Client: Which surface of the target does this nanobody cover? The target is a DUF961 domain-containing protein from Eubacteriales, possibly just one domain of it.

Target sequence: MNILDVTIDAIASVGKNLLLTDVRPYYAYEGNKKLDKVVGYRYDVVMPEKKFEKLSVKIEGQQKIELSDSIDYLPVEFDGLKLRLYNLSGGYNVSATANNVRVVKRE

Starting nanobody: QVQLQESGGGLVQPGGSLRLSCIASGRTSSIFYMGWFRQVPGKERTFVSGIDLSGDLIYYVNSVKGRFTISRDRAKNTVYLQMNSLKPEDTAVYYCAALEPIGLDVYWGQGTQVTVSS

Folding the sequences together gives this model.
């Protein structure tokens, strides 16, 4: 079976225990020129269940979660998380997108 | 800059209990998450349980829910794993891990053997 034919189970690949550590806007580009137009936001998470590996998840549109300077991390869940492998010169990479992200409720 | 030391492993019969401890030393004030992993020979290390600084965010792998309990004593910089109703498939080397949020550095202990055998 070719690796590109495999359907990626997103939850099994990242786990449910996700810690948001950074939120950054991402912009539209024209060639190499960055435009002054925010397309959406990148949500950088750490995956403790996957030996604390990192993942950056893009969500188009308005910012869903704000990390204040006094908060180092928030537990989060994504809606519609999709992972896709792609080959870029130098090796395979993971692309991650989602429809929404929410802070996990706590007591 | 952080050192982790596990203890409490050993040999136990199925259905028995063990309590693992992990003591963090060094520059521990920045650690925001600690957890337990386990490794069977020939396989990669897998997640068992984790707990954050506040103690409010606690996670377990499904196979240990209801049997294992993670807790921490902040005054002693110690994390515990109470393992009850142990099964032969729980046999592994158990490793403590800690996450430092700035730089996202991960620290690992040396491991403690848990053997569940009749």
């Amino acid at each position: 079976m070719n690796i590109l034919d495999v359907t990626i189970d997103a939850i099994a690949s990242v786990g449910k225990n996700l810690l948001l550590t950074d939120v950054r806007p991402y912009y539209a580009y024209e060639g190499n020129k960055k435009l002054d137009k925010v397309v959406g936001y990148r949500y950088d998470v750490v995956m403790p269940e996957k030996k604390f590996e990192k993942l950056s998840v893009k969500i188009e549109g308005q910012q869903k979660i704000e990390l204040s300077d006094s908060i180092d991390y928030l537990p989060v869940e994504f809606d519609g998380l999709k992972l896709r492998l792609y080959n870029l010169s130098g090796g395979y990479n993971v692309s991650a997108t989602a429809n929404n992200v929410r802070v996990v409720k706590r007591e | 800059q952080v050192q982790l030391q596990e203890s409490g492993g050993g040999l136990v019969q199925p259905g028995g209990s063990l309590r693992l401890s992990c003591i963090a030393s060094g520059r521990t004030s920045s650690i925001f998450y600690m957890g337990w992993f386990r490794q069977v020979p020939g396989k990669e290390r897998t997640f068992v349980s984790g707990i954050d600084l506040s103690g409010d965010l606690i996670y377990y792998v499904n196979s240990v829910k209801g049997r294992f309990t993670i807790s921490r004593d902040r005054a002693k910089n110690t994390v515990y794993l109470q393992m009850n109703s142990l099964k032969p498939e729980d046999t592994a080397v158990y490793y403590c891990a800690a996450l430092e949020p700035i730089g996202l550095d991960v620290y690992w202990g040396q491991g403690t053997q848990v053997t569940v055998s009749s």

Consultant: It covers a patch of strands and neighboring loops. The target's L19, V46, P48, F52, Y73 and P75 offer nonpolar surface, while N17, T21, E49, K51, K54, D72 and R106 add polar and charged groups. Numbering runs sequentially along each chain, without an antibody scheme. All structures and binding changes here are computed predictions rather than measurements.

Client: What does D52N do in the binder's CDR2?

Consultant: Binder D52 lies against target Y73 and hydrogen-bonds to it. With asparagine, predicted binding is far weaker, so the starting design stays. The mutant has no reliable placement on the target. Asparagine keeps the size while removing the charge and changing the hydrogen-bonding pattern, but the contacts don't explain so large a loss.

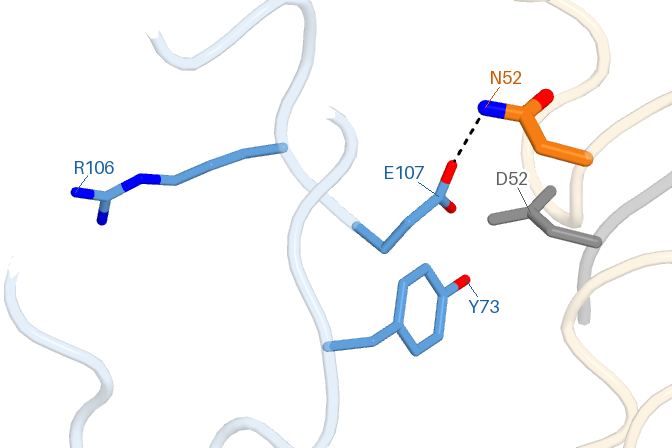
D52N is shown near target Y73, R106 and E107, with the old side chain gray, the new one orange and target residues blue. Here and below, any dashes link polar atoms that lie close in one sampled model; the discussion ignores those that don't recur across predictions.

Client: And G55N, in the same loop?

Consultant: Binder G55 makes no consistent contact with the target. The mutation is expected to hurt and is dropped. How this mutant docks is uncertain. Glycine allows backbone angles that most residues disfavor, so the loop may rely on it for its shape.

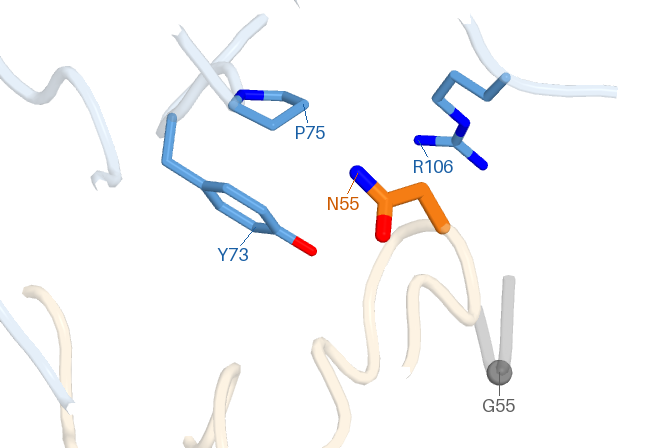
G55N is overlaid on the earlier pose, beside target Y73, P75 and R106.

Client: What about D52L?

Consultant: This again replaces the aspartate bonded to target Y73. Predicted binding is about the same, and the aspartate stays. Leucine cannot make that hydrogen bond, but it rests against target L19, Y73 and P75, so added nonpolar contact may compensate. The predictions therefore don't require a negative charge here, and charge loss alone cannot account for the asparagine result.

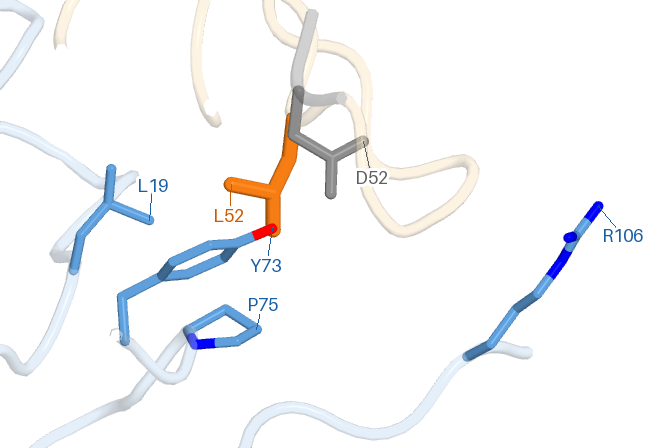
D52L is shown with target L19, Y73, P75 and R106.

Client: How does L53M fare next door?

Consultant: Binder L53 only grazes target Y73. The modelled interaction is essentially unchanged, and the mutation is not kept. Methionine grazes the same ring, so swapping these hydrophobic side chains probably alters little that the target meets.

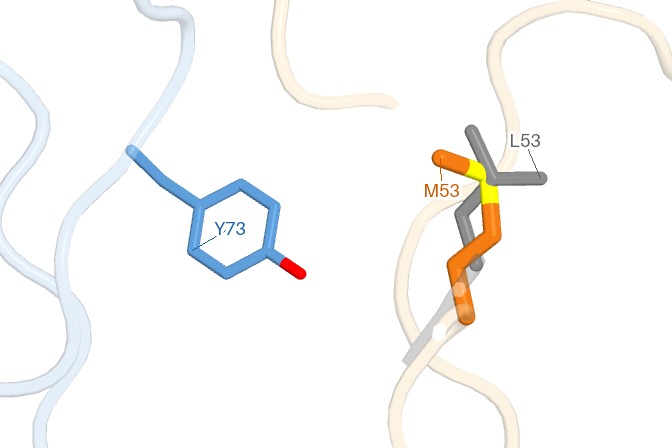
L53M is shown beside target Y73.

Client: What happens with Y33F in CDR1?

Consultant: Binder Y33 hydrogen-bonds to target N17 and sits against target L19, P48 and F52. The modelled interaction gets weaker, so tyrosine stays. No dependable bound arrangement emerges. Since phenylalanine lacks only the hydroxyl, that group likely matters, perhaps through the bond to target N17.

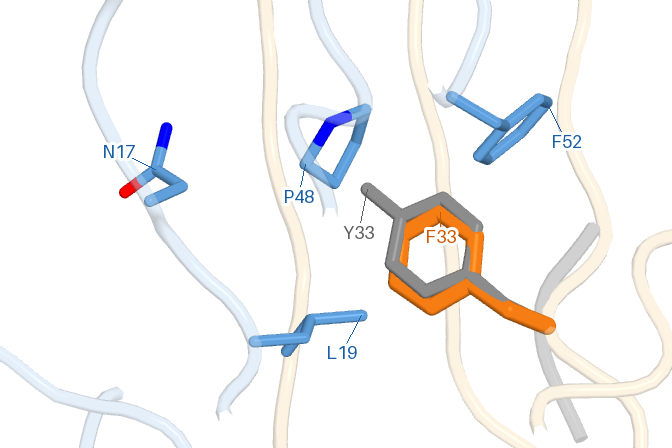
Y33F is shown among target N17, L19, P48 and F52.

Client: And L99F/L104D in CDR3?

Consultant: Binder L99 touches target F52, while binder L104 covers target T21, V46 and K54. This mutant is a poorer predicted binder and is set aside. Its contacts can't be assigned with confidence. Phenylalanine might crowd the interface, or aspartate might be costly to bury beside target V46 despite the nearby lysine, but the two effects can't be separated.

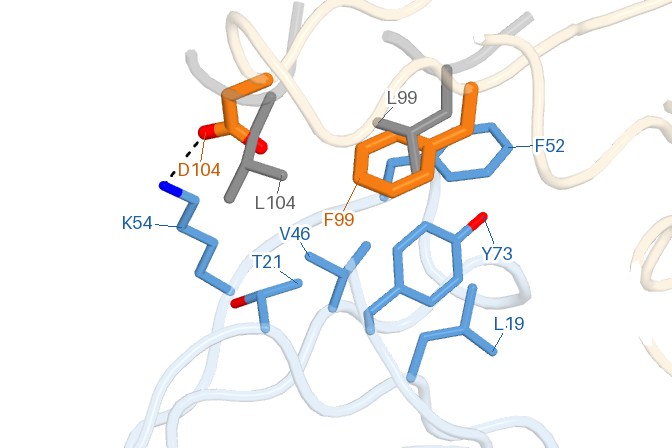
L99F/L104D is shown with target residues including T21, V46, F52 and K54.

Client: What does Y33H give?

Consultant: It replaces the tyrosine that links target N17 with target L19, P48 and F52. The mutation is expected to reduce affinity sharply, and the starting design remains the best design so far. The mutant's position on the target is unresolved. Histidine is smaller and more polar, so it probably covers that hydrophobic patch poorly, besides lacking the hydroxyl.

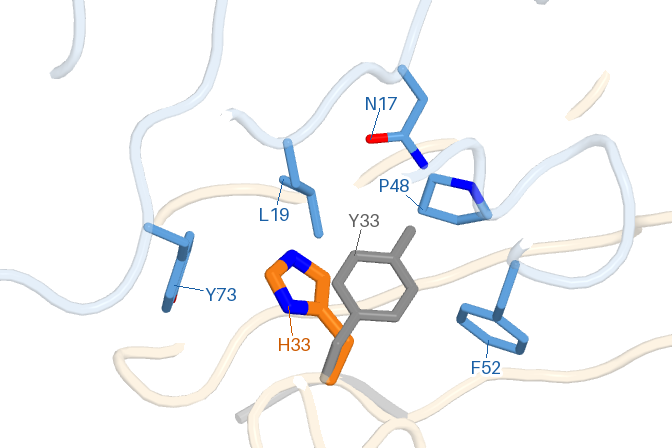
Y33H is overlaid on the earlier pose, near target N17, L19, P48 and F52.

Client: How about F32I/S54R?

Consultant: Binder F32, in CDR1, leans on target D72 and Y73, while binder S54, in CDR2, has no regular partner. Predicted binding is stronger, and this becomes the best design so far, carrying both mutations forward. Binder I32 keeps contact with target Y73, and binder R54 lies against that ring while forming a salt bridge with target D72.

Elsewhere, binder L57 picks up target V104 and binder W108 picks up target F52, though binder K65 approaches the like-charged target K16. Arginine plausibly suits an acid next to an aromatic ring, but neither mutation can take the credit alone.

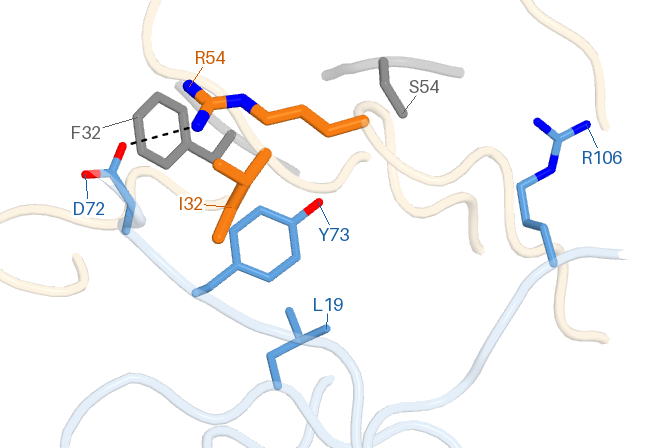
F32I/S54R is shown with target L19, D72, Y73 and R106.

Client: What does D52W/L57V do on that background?

Consultant: Binder D52 still bonds to target Y73, and binder L57, also in CDR2, contacts target P75, V104 and R106. The pair is expected to hurt and is not adopted. Tryptophan spreads over target L19, Y73, L74 and P75, while valine only brushes the leucine's partners. CDR3 contacts shift too: binder P101 and L104 both gain target Y73, losing target D72 and T21, respectively. The bulky ring may disturb the fit, or valine may be too short.

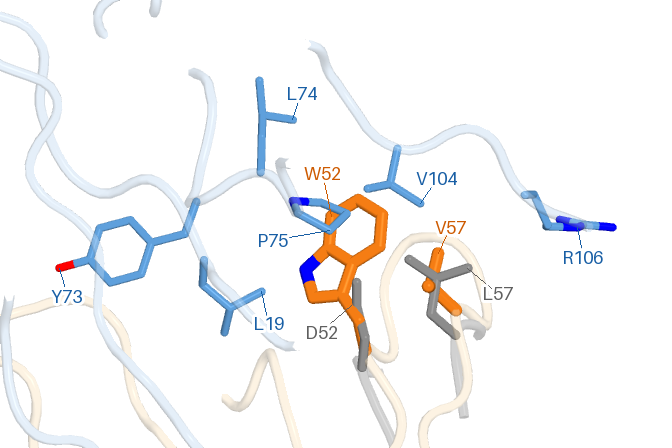
D52W/L57V is shown with target L19, Y73, L74, P75, V104 and R106.

Client: And D56G?

Consultant: In the best design so far, this CDR2 aspartate scarcely reaches target R106. Predicted affinity holds about level, and the mutation is left out. Glycine makes no lasting contact, but there is probably little to lose.

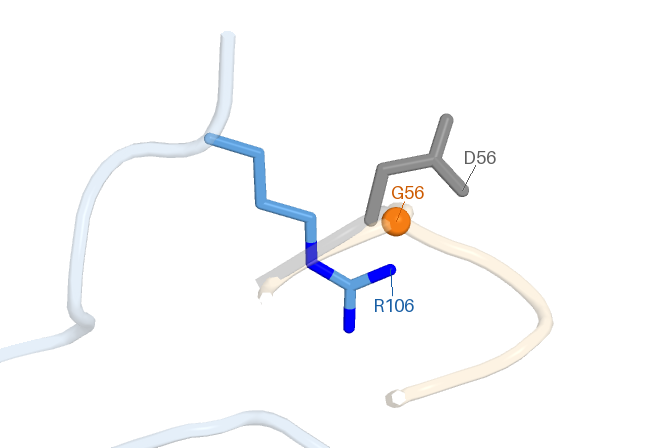
D56G is shown beside target R106.

Client: What comes of Y33I/L99V?

Consultant: Binder Y33 engages target N17, L19, P48 and F52, and binder L99 meets target V46 and F52. The result is a much poorer predicted binder, so neither mutation stays. No trustworthy pose is available. Both replacements are smaller and branch close to the backbone, which may leave gaps around target F52, although their separate costs are unknown.

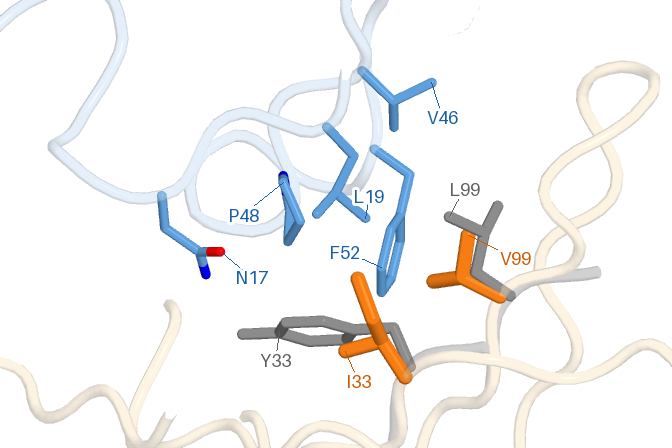
Y33I/L99V is overlaid on the earlier pose, with target N17, L19, V46, P48 and F52.

Client: What about D52K/L99I?

Consultant: The binder's aspartate bonds to target Y73, and its leucine sits on target V46 and F52. The modelled interaction gets far weaker, and the pair is discarded. With the docking uncertain, any reason is tentative. Lysine may put a long, charged side chain against largely nonpolar surface, or isoleucine may fit badly where leucine sits.

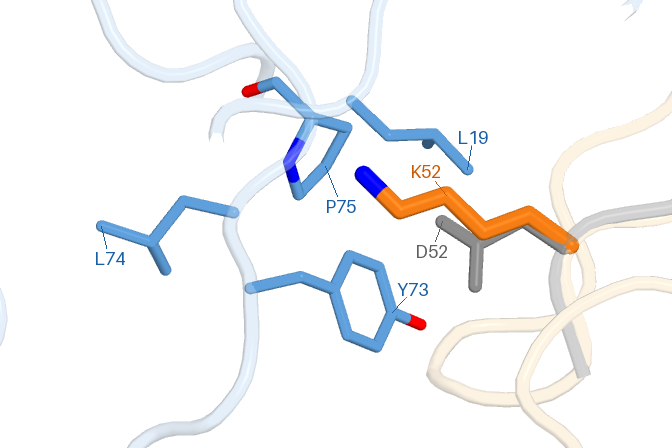
D52K is overlaid on the earlier pose, with target L19, Y73, L74 and P75.

Client: How does P101L turn out?

Consultant: Binder P101, in CDR3, rests against target D72. Leucine is expected to enhance affinity, and it joins F32I/S54R in the best design so far. It touches the same target residue, while binder Y33 loses its contact with target N17 and binder R54 loses its salt bridge. The contacts don't explain the gain, though releasing proline's backbone constraint might let the loop settle better.

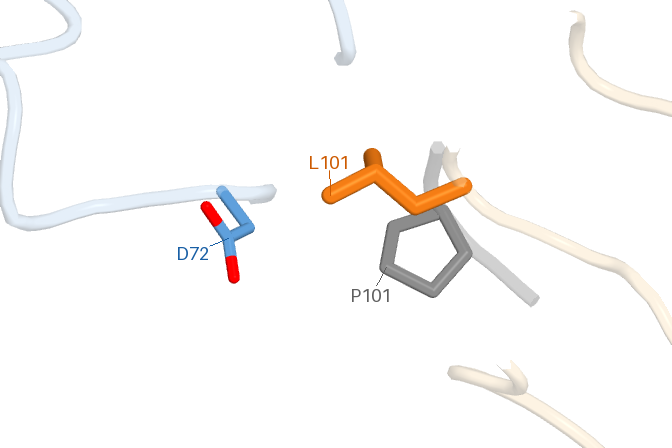
P101L is shown beside target D72.

Client: What does D56G do in this setting?

Consultant: Binder D56 now forms a salt bridge with target R106. Predicted binding barely moves, so the aspartate is retained. Glycine only skims that arginine, while the links from binder Y33 to target N17 and from binder R54 to target D72 return. These polar contacts may trade off against one another.

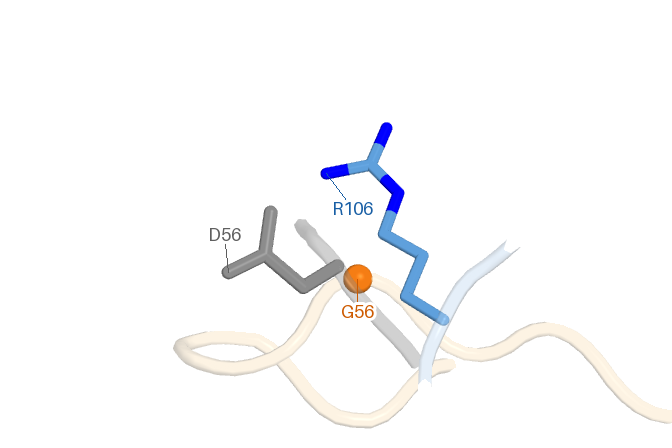
D56G is shown near target R106.

Client: And D56G/I102L?

Consultant: Binder D56 pairs with target R106, whereas binder I102, in CDR3, has no persistent target contact. The mutant is a comparable predicted binder and is not carried forward. Neither new residue holds onto the target, and the same links to target N17 and D72 reappear. The bridge to target R106 seems dispensable, as surface salt bridges often are.

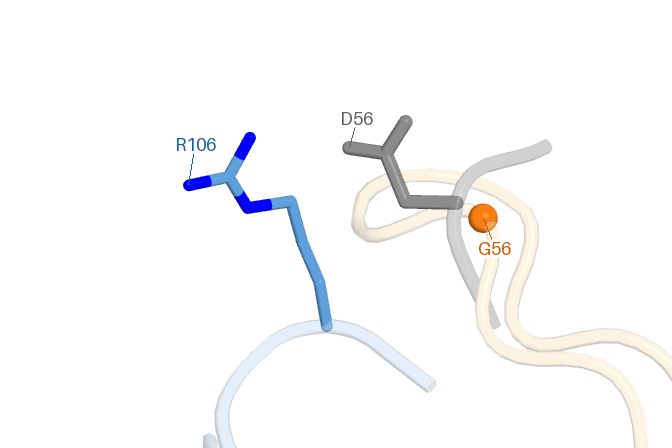
The D56G mutation of this pair is shown with target R106.

Client: What about D56G/L57A?

Consultant: This replaces the binder's partner for target R106 and its leucine against target P75. Expected affinity is much the same, leaving the best design so far in place. Glycine has no stable contact, and alanine touches target R106. Binder Y33 regains its bond to target N17, and binder R54 meets target D72 and Y73, possibly offsetting the losses. Since alanine is tolerated here, shortening binder L57 looks a less likely sole explanation for D52W/L57V.

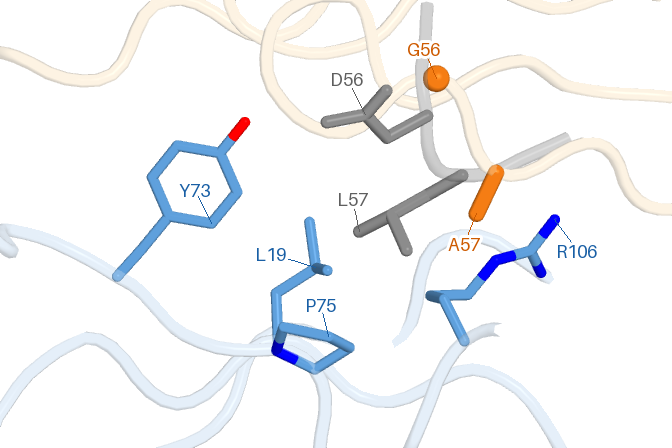
D56G/L57A is shown with target L19, Y73, P75 and R106.

Client: Where does that leave the design?

Consultant: The overall best is F32I/S54R/P101L. Its predicted binding is far stronger than the starting nanobody's, with moderate confidence in the modelled interface.

Final sequence: QVQLQESGGGLVQPGGSLRLSCIASGRTSSIIYMGWFRQVPGKERTFVSGIDLRGDLIYYVNSVKGRFTISRDRAKNTVYLQMNSLKPEDTAVYYCAALELIGLDVYWGQGTQVTVSS

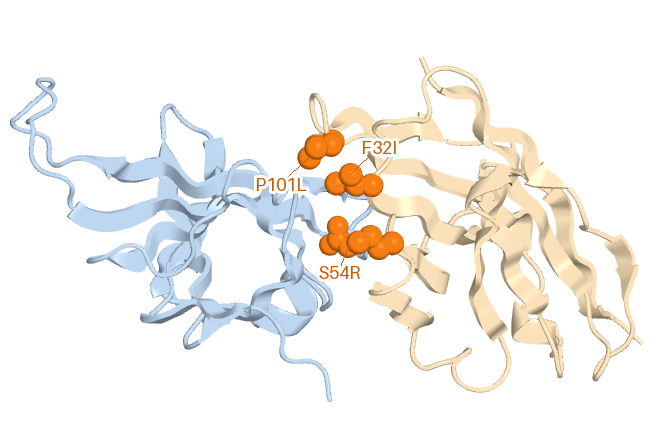
The whole complex is shown with the target pale blue, the binder pale orange and the F32I/S54R/P101L side chains as orange spheres.

Client: What does this target want from a binder?

Consultant: The predictions favor hydrophobic coverage of target L19, V46, P48 and F52, with tyrosine at binder position 33 and probably leucines at 99 and 104, which change only in double mutants. Binder F37, A97 and V106 also surround target F52, and binder E44 pairs with target K51, though no mutant tests these. Around target D72 and Y73, the favored binder residues are I32 and R54 together, plus L101.

In CDR2, the predictions accept aspartate or leucine at binder position 52, prefer glycine to asparagine at 55, and allow some latitude at 53, 56 and 57. They argue against phenylalanine or histidine at binder position 33 and asparagine at 52. Less certainly, they also disfavor tryptophan or lysine at 52, reshaping the leucine at 99, and an acid at 104.